Substitutions in an antibody against a RelE/ParE family toxin

The target is a RelE/ParE family toxin from the Bacteroidota/Chlorobiota group, the toxic partner in a type II toxin-antitoxin system.

Target sequence: MSNLRKPIKVRLLKEAEEYFFAQSEKVQVKFHLAFDKVEAGHKGKWFEKLKGTDGLYEFRQSDHQKFYRVFAFWDSEERNTLIIGTHGFDKKSNKTPRKEIRKAEQIKRKYFETKISIK

The binder is an antibody Fv, with the starting sequences: VH: QVQLVQSGAEVKKPGASVKLSCKASGFIFSIFLMSWVRQAPGQGLEWMGEILASKGIINYAQKFQGRVTITADTSTSTAYMELSSLRSEDTAVYYCARPYGLPFLFYRRSEYFYLKSWGQGTLVTVSS VL: DIQMTQSPSSLSASVGDKVTITCHASQGISKSLAWYQQKPGKAPKPLIYAASKLASGVPSRFSGGGSGADYTLTISSLQPEDFATYYCQQTYSDQWTFGQGTKVEIK

Predicted starting complex, target first:
Amino acid sequence: MSNLRKPIKVRLLKEAEEYFFAQSEKVQVKFHLAFDKVEAGHKGKWFEKLKGTDGLYEFRQSDHQKFYRVFAFWDSEERNTLIIGTHGFDKKSNKTPRKEIRKAEQIKRKYFETKISIK
Amino acid sequence: QVQLVQSGAEVKKPGASVKLSCKASGFIFSIFLMSWVRQAPGQGLEWMGEILASKGIINYAQKFQGRVTITADTSTSTAYMELSSLRSEDTAVYYCARPYGLPFLFYRRSEYFYLKSWGQGTLVTVSS
Amino acid sequence: DIQMTQSPSSLSASVGDKVTITCHASQGISKSLAWYQQKPGKAPKPLIYAASKLASGVPSRFSGGGSGADYTLTISSLQPEDFATYYCQQTYSDQWTFGQGTKVEIK
């Protein structure tokens, strides 16, 4: 029932970071505000779970030129549930390409493998 | 269009303090880092510190710790830098600068950060 | 603090020359390095970030490279407007530091 007291944190992995900084500052602000909303526990069409995937979520932003996407997943092993951006891409169609989903799932697997070996 | 407009030149005596302002426009002031950098005559650039108003995060260069105070007023989109106990070697042009990109997403700095937008600079002269 | 050392401190070159400036960090900085150009009486302007990426609006004659602790800025064909002082800066730590600068004078 009650929400967690500590903030949810959003963190980008390197490929998502590279995508993010390649965008205009206006697009970066749009994602920043969306990340703020997730950290505050808000929900909306700008952040949804992708059905038929291994726990992937998608951040969604757009402007008059194109659609912007960043994949994410929850870090189930971290206190305060972290959202990890895996990578971003420009969406050209209504469907998320399967190759981008496979890439994001591979990055998620490597993240948890690396995290275990560090600890 | 991002603009950073700094306060005018100042002349100070040793031991005094100076407080400089940097008025920002063209971006959401509170969510970007604002940095202060100085340059003594004929010398190189020296980073003094930064502020992220939205998070209340302030980071000072170790050289200036204890003498520098960086603040911000989000209602006027203005950053301030105050330097106390002035000495002649504090004679310099003082710049405010804003990095490209948003630091919030990482809660720490990234290899992609660089000082993209600079104010025009404020000359502070410290002489007896 | 991470010390940044540029070489040379100054140089003179002719229009059309290839110019290379080096920057050495006192430790590895993982390509967290920017380059700036500064003309007399003006604020610095960014040229390069992340060691090798061009900042917006920077001519393609400028390039950056390197890794670990050693980095370079190259101007492939020097132009009259490239007369300036150039600074490297590490963005690796929470204590940003600049190199001492390299003054490029056109003969």

The site is mostly helical and combines aromatic residues (Phe20, Phe21, His32, Phe35) with acidic ones (Glu17, Glu18, Glu25, Glu39), next to a strand running from Lys9 to Leu12. The starting antibody meets it mainly through heavy-chain CDR-H3, assisted by CDR-H1. Numbering is sequential along each chain and follows no antibody scheme.

All structures and binding effects here are computed, and none has been checked by experiment. Each mutant is built on the current lead, the best design so far, and compared with it.

1. The first mutant is heavy-chain I31V/L102M/S110K. Ile31 rests on target Val29 and His32, Leu102 covers those two and Gln28, and Ser110 grazes target Glu17 and Phe21. The sequence containing these substitutions is predicted to bind more loosely, so the starting design remains the lead. No reliable binding pose emerges. Shortening one hydrophobic side chain and making its neighbor more flexible may loosen their shared patch, though the lysine could also be responsible.

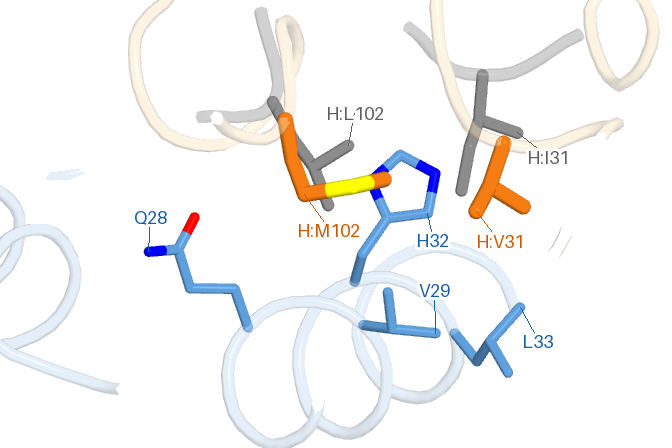
Heavy-chain L102M and I31V near target Gln28, Val29 and His32, with old side chains gray, new ones orange and target residues blue. The close-ups each come from a single predicted structure, whose polar contacts are dashed; the text follows the consensus of the predictions, so the two can differ.

2. Heavy-chain L102F/Y112E changes Leu102 again, along with Tyr112, which hydrogen-bonds to target Glu18 and lies against Glu18 and Phe21. If tested, this mutant is expected to come out far behind the current lead, and it is dropped. Its placement on the target is uncertain. A glutamate at 112 would remove an aromatic contact and bring negative charge to an acidic surface, while phenylalanine may crowd position 102.

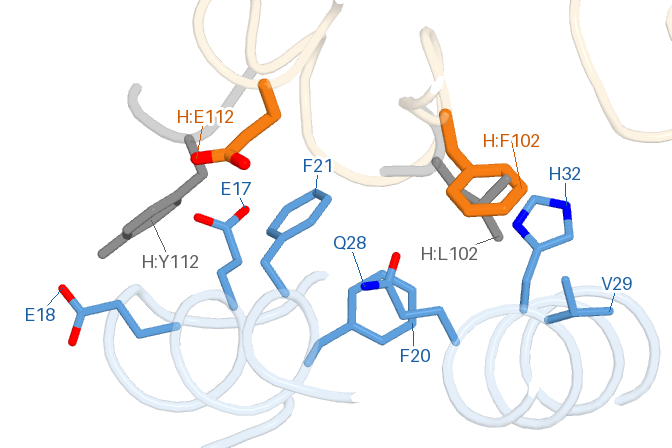
Heavy-chain L102F and Y112E with target residues including Glu18, Phe21, Val29 and His32.

3. Heavy-chain L102P/F104L replaces the same leucine and Phe104, which only brushes target Phe35. For this mutant, predicted binding is enhanced, and it becomes the current lead. Pro102 keeps the leucine's partners, while Leu104 settles against target Leu12, Glu17, Phe20 and Phe21. The backbone of heavy-chain Pro103 gains a hydrogen bond to target His32, although heavy-chain Tyr100 loses its bond to Gln28. Consecutive prolines may stiffen the loop in a shape that lets Leu104 reach this largely hydrophobic surface, but the two effects cannot be separated.

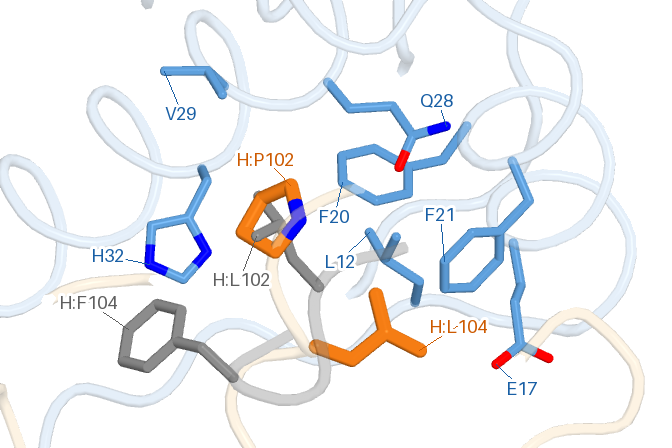
Heavy-chain F104L and L102P with target Leu12, Phe20, Phe21, Gln28 and His32.

4. Heavy-chain P102L/F106Y restores the leucine in place of Pro102, which sits on target Gln28, Val29 and His32, and adds a hydroxyl to Phe106, now lying against target Lys9 and Arg11. The change is predicted to hurt binding and is not kept. Leu102 additionally reaches target Phe20, and heavy-chain Tyr100 gains hydrogen bonds, but Tyr106 finds no lasting partner and the Pro103 bond to His32 disappears. Loop shape and contact with the strand may matter more than these gains.

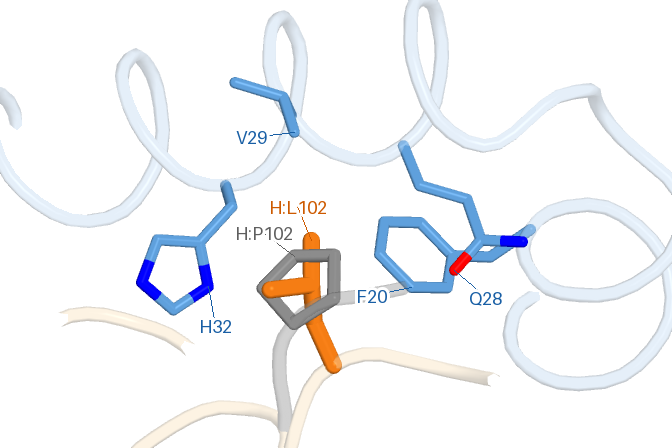
Heavy-chain P102L with target Phe20, Gln28, Val29 and His32.

5. Here heavy-chain L105N/Y112F/K116D is examined. Leu105 touches target Val10, Tyr112 rests on target Glu17, Glu18 and Phe21, and Lys116 has no stable contact. Modeled binding is enhanced, and all three substitutions enter the current lead. Asn105 hydrogen-bonds to target Glu17 and the backbone of Leu12, while heavy-chain Leu104 leaves Glu17. Phe112 preserves the tyrosine's packing, and Asp116 makes no steady contact. The asparagine's amide, well suited to pairing with a strand backbone, is a plausible but unproven source of the gain.

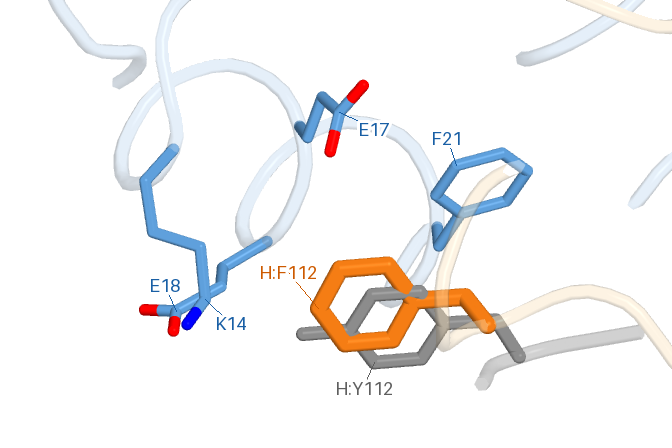
Heavy-chain Y112F with target Lys14, Glu17, Glu18 and Phe21.

6. Heavy-chain L33F/Y107D alters two residues that have no consistent contact with the target. Introducing it is predicted to leave binding about the same, and the lead stands. Neither new side chain engages the target. Heavy-chain Pro103 and Leu104 add packing on target His32 and Glu17, respectively, with no evident benefit.

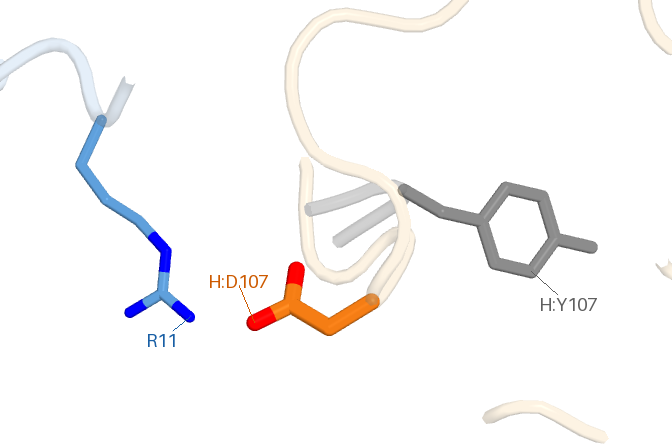
Heavy-chain Y107D with target Arg11.

7. Heavy-chain F32G/R108E removes the ring of Phe32 from target Glu25 and Val29 and reverses the charge of Arg108, which forms a salt bridge with target Glu17. This sequence is predicted to bind much more loosely and is set aside. The model cannot place it with confidence. Either the lost CDR-H1 packing or repulsion between two glutamates could account for this.

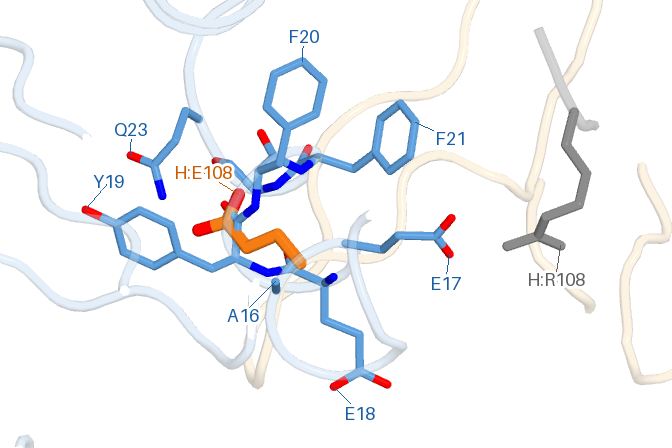
Heavy-chain R108E, with the mutant laid onto the earlier design's pose, near target Glu17, Glu18, Phe20 and Phe21.

8. In heavy-chain K55R/Y107D/R108S, Lys55 starts at the fringe of target Asp36 and Glu39, Tyr107 has no steady partner, and Arg108 pairs with Glu17. The mutant is expected to fall far behind the current lead, which is retained. Again there is no dependable pose. Y107D was tolerated in mutant 6, so suspicion falls on the lost salt bridge or the bulkier arginine at 55.

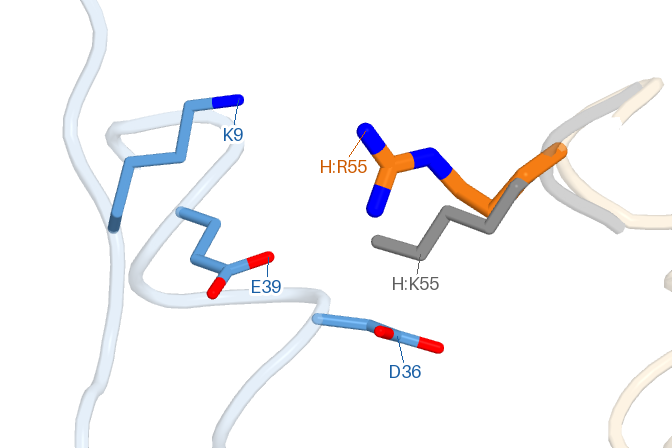
Heavy-chain K55R, with the mutant laid onto the earlier design's pose, near target Lys9, Asp36 and Glu39.

9. Heavy-chain F32L/R108G revisits the ring on target Glu25 and Val29 and the arginine paired with Glu17. Predicted binding is sharply diminished, so neither substitution is kept. No convincing pose is found. Leucine may be a poor stand-in for a flat ring, but mutants 7 to 9 also share the loss of positive charge at 108, which could matter beside this acidic helix.

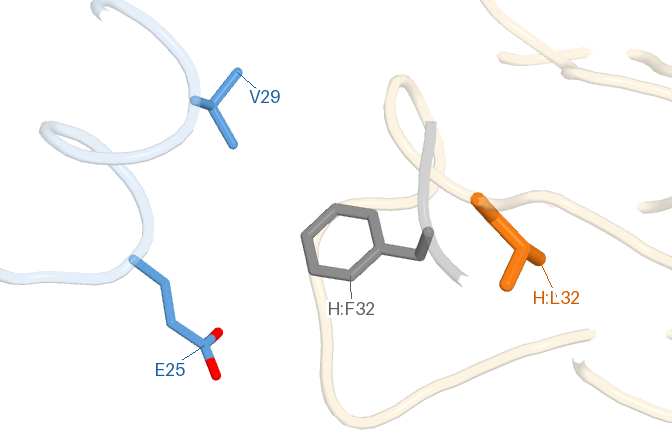
Heavy-chain F32L with target Glu25 and Val29.

10. Heavy-chain I58T/N105Y changes Ile58, which has no stable target contact, and Asn105, which hydrogen-bonds to target Glu17 and the Leu12 backbone. The change is predicted to hurt binding badly and is discarded. The complex has no trustworthy pose. A large ring probably cannot reproduce the short amide's bonds, although an indirect effect of Thr58 remains possible.

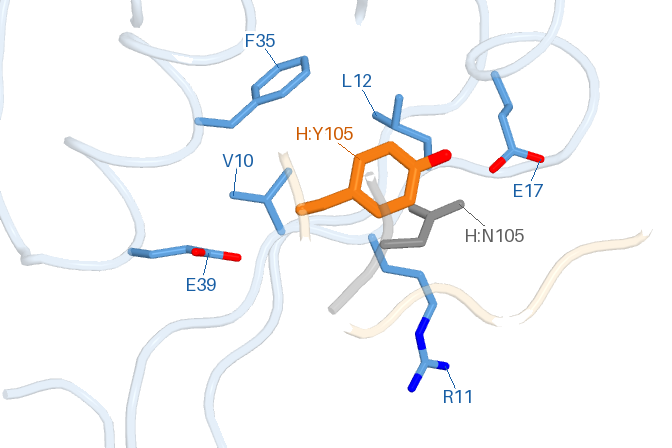
Heavy-chain N105Y with target Val10, Arg11, Leu12 and Glu17.

11. Here heavy-chain M34I/F106Y is examined together with light-chain K31N. Of the original residues, only Phe106 steadily touches the target, at Lys9 and Leu82. Computed binding is diminished, and the lead is unchanged. None of the new side chains holds a contact. Heavy-chain Tyr100 shifts from target Glu25 toward Phe21 and Gln28, and Pro102 leaves Val29. As in mutant 4, the added hydroxyl may disfavor packing on the strand.

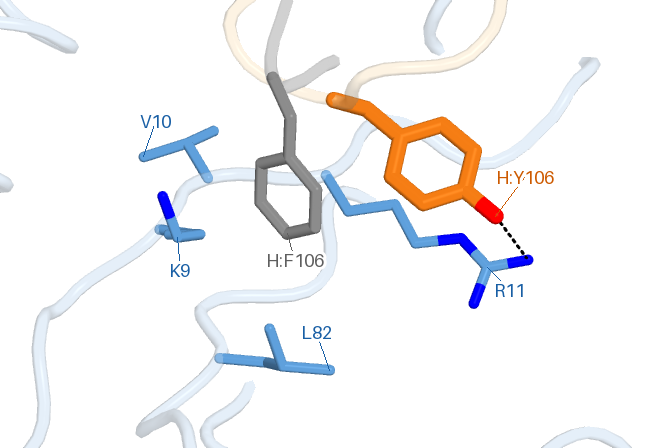
Heavy-chain F106Y with target Lys9, Val10, Arg11 and Leu82.

12. Heavy-chain Y107D/F113Q replaces two aromatic residues, neither in steady contact with the target. Introducing it is predicted to raise binding, and it becomes the current lead. Asp107 forms a salt bridge with target Arg11, while Gln113 has no lasting partner. Heavy-chain Tyr100 trades target Glu25 for packing on Phe21 and hydrogen bonds to its backbone and to Gln28, and Pro102 leaves Val29. Similar shifts occurred in mutant 11, making the salt bridge the likelier benefit. Since Asp107 formed no such bridge in mutant 6, Gln113 may help position the loop.

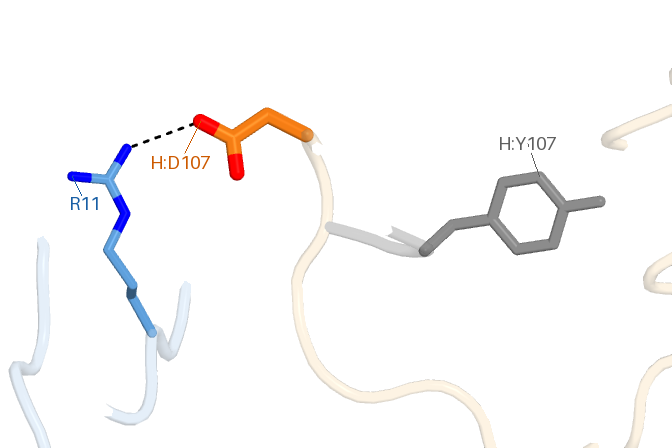
Heavy-chain Y107D with target Arg11, the old binder laid onto the new pose.

13. Heavy-chain K55Y/P102A/F106W alters Lys55, now salt-bridged to target Glu39; Pro102, on target Phe20, Gln28 and His32; and Phe106, on target Lys9 and Leu82. This sequence is predicted to bind more loosely and is not carried forward. Tyr55 hydrogen-bonds to His32 and lies against it and Asp36. Ala102 gains a backbone bond to Gln28 but loses Phe20, and Trp106 retains only Lys9. Heavy-chain Asn105 and Asp107 lose their links to target Leu12 and Arg11, suggesting that the new contacts cannot offset lost charge pairs and a weaker hold on the strand.

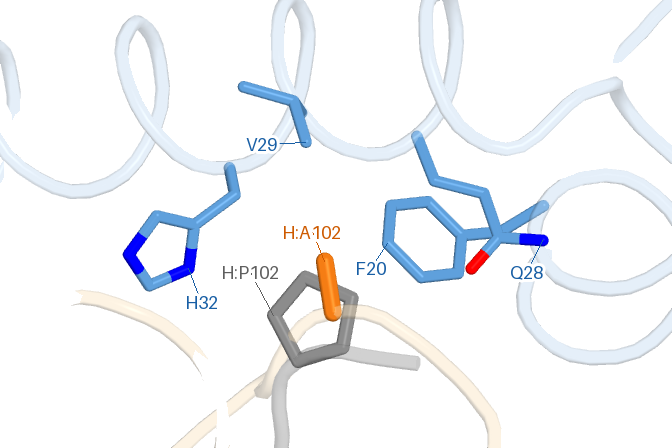
Heavy-chain P102A with target Phe20, Gln28, Val29 and His32.

14. Heavy-chain F106Y/R108K is combined with light-chain K31N. Phe106 lies on target Lys9 and Leu82, Arg108 now only skims target Leu12, and light-chain Lys31 has no regular partner. The mutant is expected to come out roughly level with the current lead, which stays. Tyr106 just grazes target His32 and Asp36, and Lys108 and Asn31 make no steady contact. Heavy-chain Asn105 loses its bond to Leu12, and Ser110 its packing on Phe21. Lysine preserves the charge at 108, but the contacts do not explain why these losses cost so little.

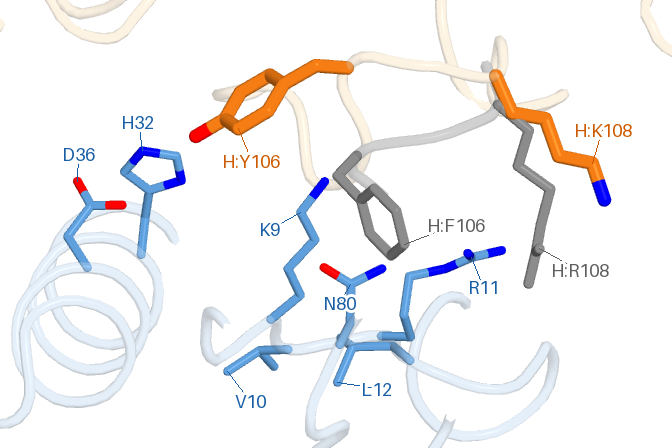
Heavy-chain F106Y and R108K with target Lys9, Arg11, Leu12, His32 and Asp36.

15. Heavy-chain F32Y/Y100I changes Phe32, on target Glu25 and Val29, and Tyr100, which lies against target Phe21 and hydrogen-bonds to its backbone and to Gln28. Predicted binding is greatly diminished, and the mutant is dropped. Tyr32 keeps only Val29, Ile100 keeps only the packing on Phe21, and heavy-chain Pro102 loses Phe20. Isoleucine lacks a hydroxyl to make the hydrogen bonds, a likely cause, though the change at 32 may contribute.

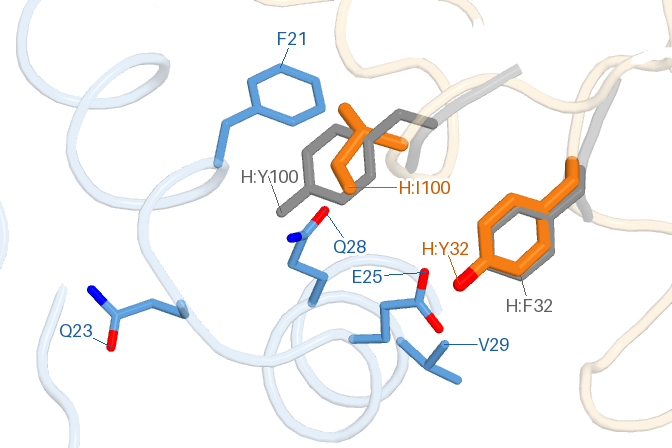
Heavy-chain Y100I and F32Y with target Phe21, Glu25, Gln28 and Val29.

16. Heavy-chain N105I/F106W replaces Asn105, bonded to the backbone of target Leu12, and Phe106, on target Lys9 and Leu82. The change is predicted to hurt binding and is not adopted. Ile105 touches target Glu39 instead, and Trp106 spreads across Lys9, Val10, Arg11 and Leu82. Heavy-chain Asp107 loses its salt bridge to Arg11, as it did with tryptophan in mutant 13. Broader packing apparently does not replace these polar links.

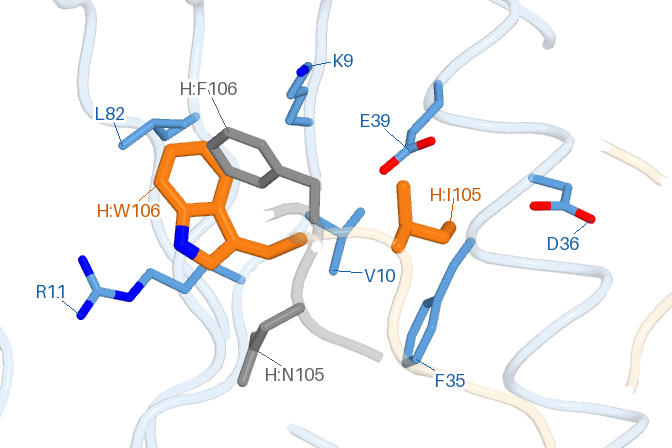
Heavy-chain F106W and N105I with target Lys9, Val10, Arg11, Glu39 and Leu82.

The best design overall is mutant 12, carrying heavy-chain L102P/F104L/L105N/Y107D/Y112F/F113Q/K116D, all in CDR-H3. It is predicted to bind far better than the starting antibody, and its interface is modeled with confidence.

Final sequences: VH: QVQLVQSGAEVKKPGASVKLSCKASGFIFSIFLMSWVRQAPGQGLEWMGEILASKGIINYAQKFQGRVTITADTSTSTAYMELSSLRSEDTAVYYCARPYGPPLNFDRRSEFQYLDSWGQGTLVTVSS VL: DIQMTQSPSSLSASVGDKVTITCHASQGISKSLAWYQQKPGKAPKPLIYAASKLASGVPSRFSGGGSGADYTLTISSLQPEDFATYYCQQTYSDQWTFGQGTKVEIK

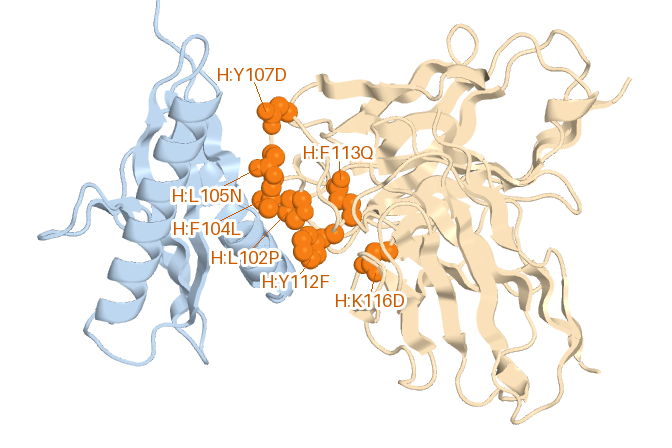
The whole final complex, with the target pale blue, the binder pale orange and side chains that differ from the start as orange spheres.

Against this target, the predictions favor a CDR-H3 that spans the helical face and the neighboring strand, though every substitution was assessed alongside others. On the helices, they favor heavy-chain Pro102 and Pro103 at target His32, leucine at 104 among target Leu12, Phe20, Phe21 and Phe35, and an aromatic ring at 112 over Phe21. Heavy-chain Tyr100 supplies both a ring and hydrogen bonding, while Ile31 and Phe32 cover target Val29. Along the strand, they favor a small amide at heavy-chain 105 for the Leu12 backbone, phenylalanine at 106 for Lys9 and Leu82, and aspartate at 107 for Arg11.

Complementary charges complete the modeled interface: heavy-chain Lys55, Arg98 and Glu111 pair with target Glu39, Glu25 and Lys14, respectively, and light-chain Lys53 pairs with Glu18. Heavy-chain Asp116 sits near the like-charged target Glu25, so its retention is no evidence that it helps. The predictions argue against replacing heavy-chain Phe32, Tyr100 or Pro102, putting an acid at 112, removing the positive charge at 108, or using hydrophobic residues at 105. Larger rings at 106 bring no predicted gain.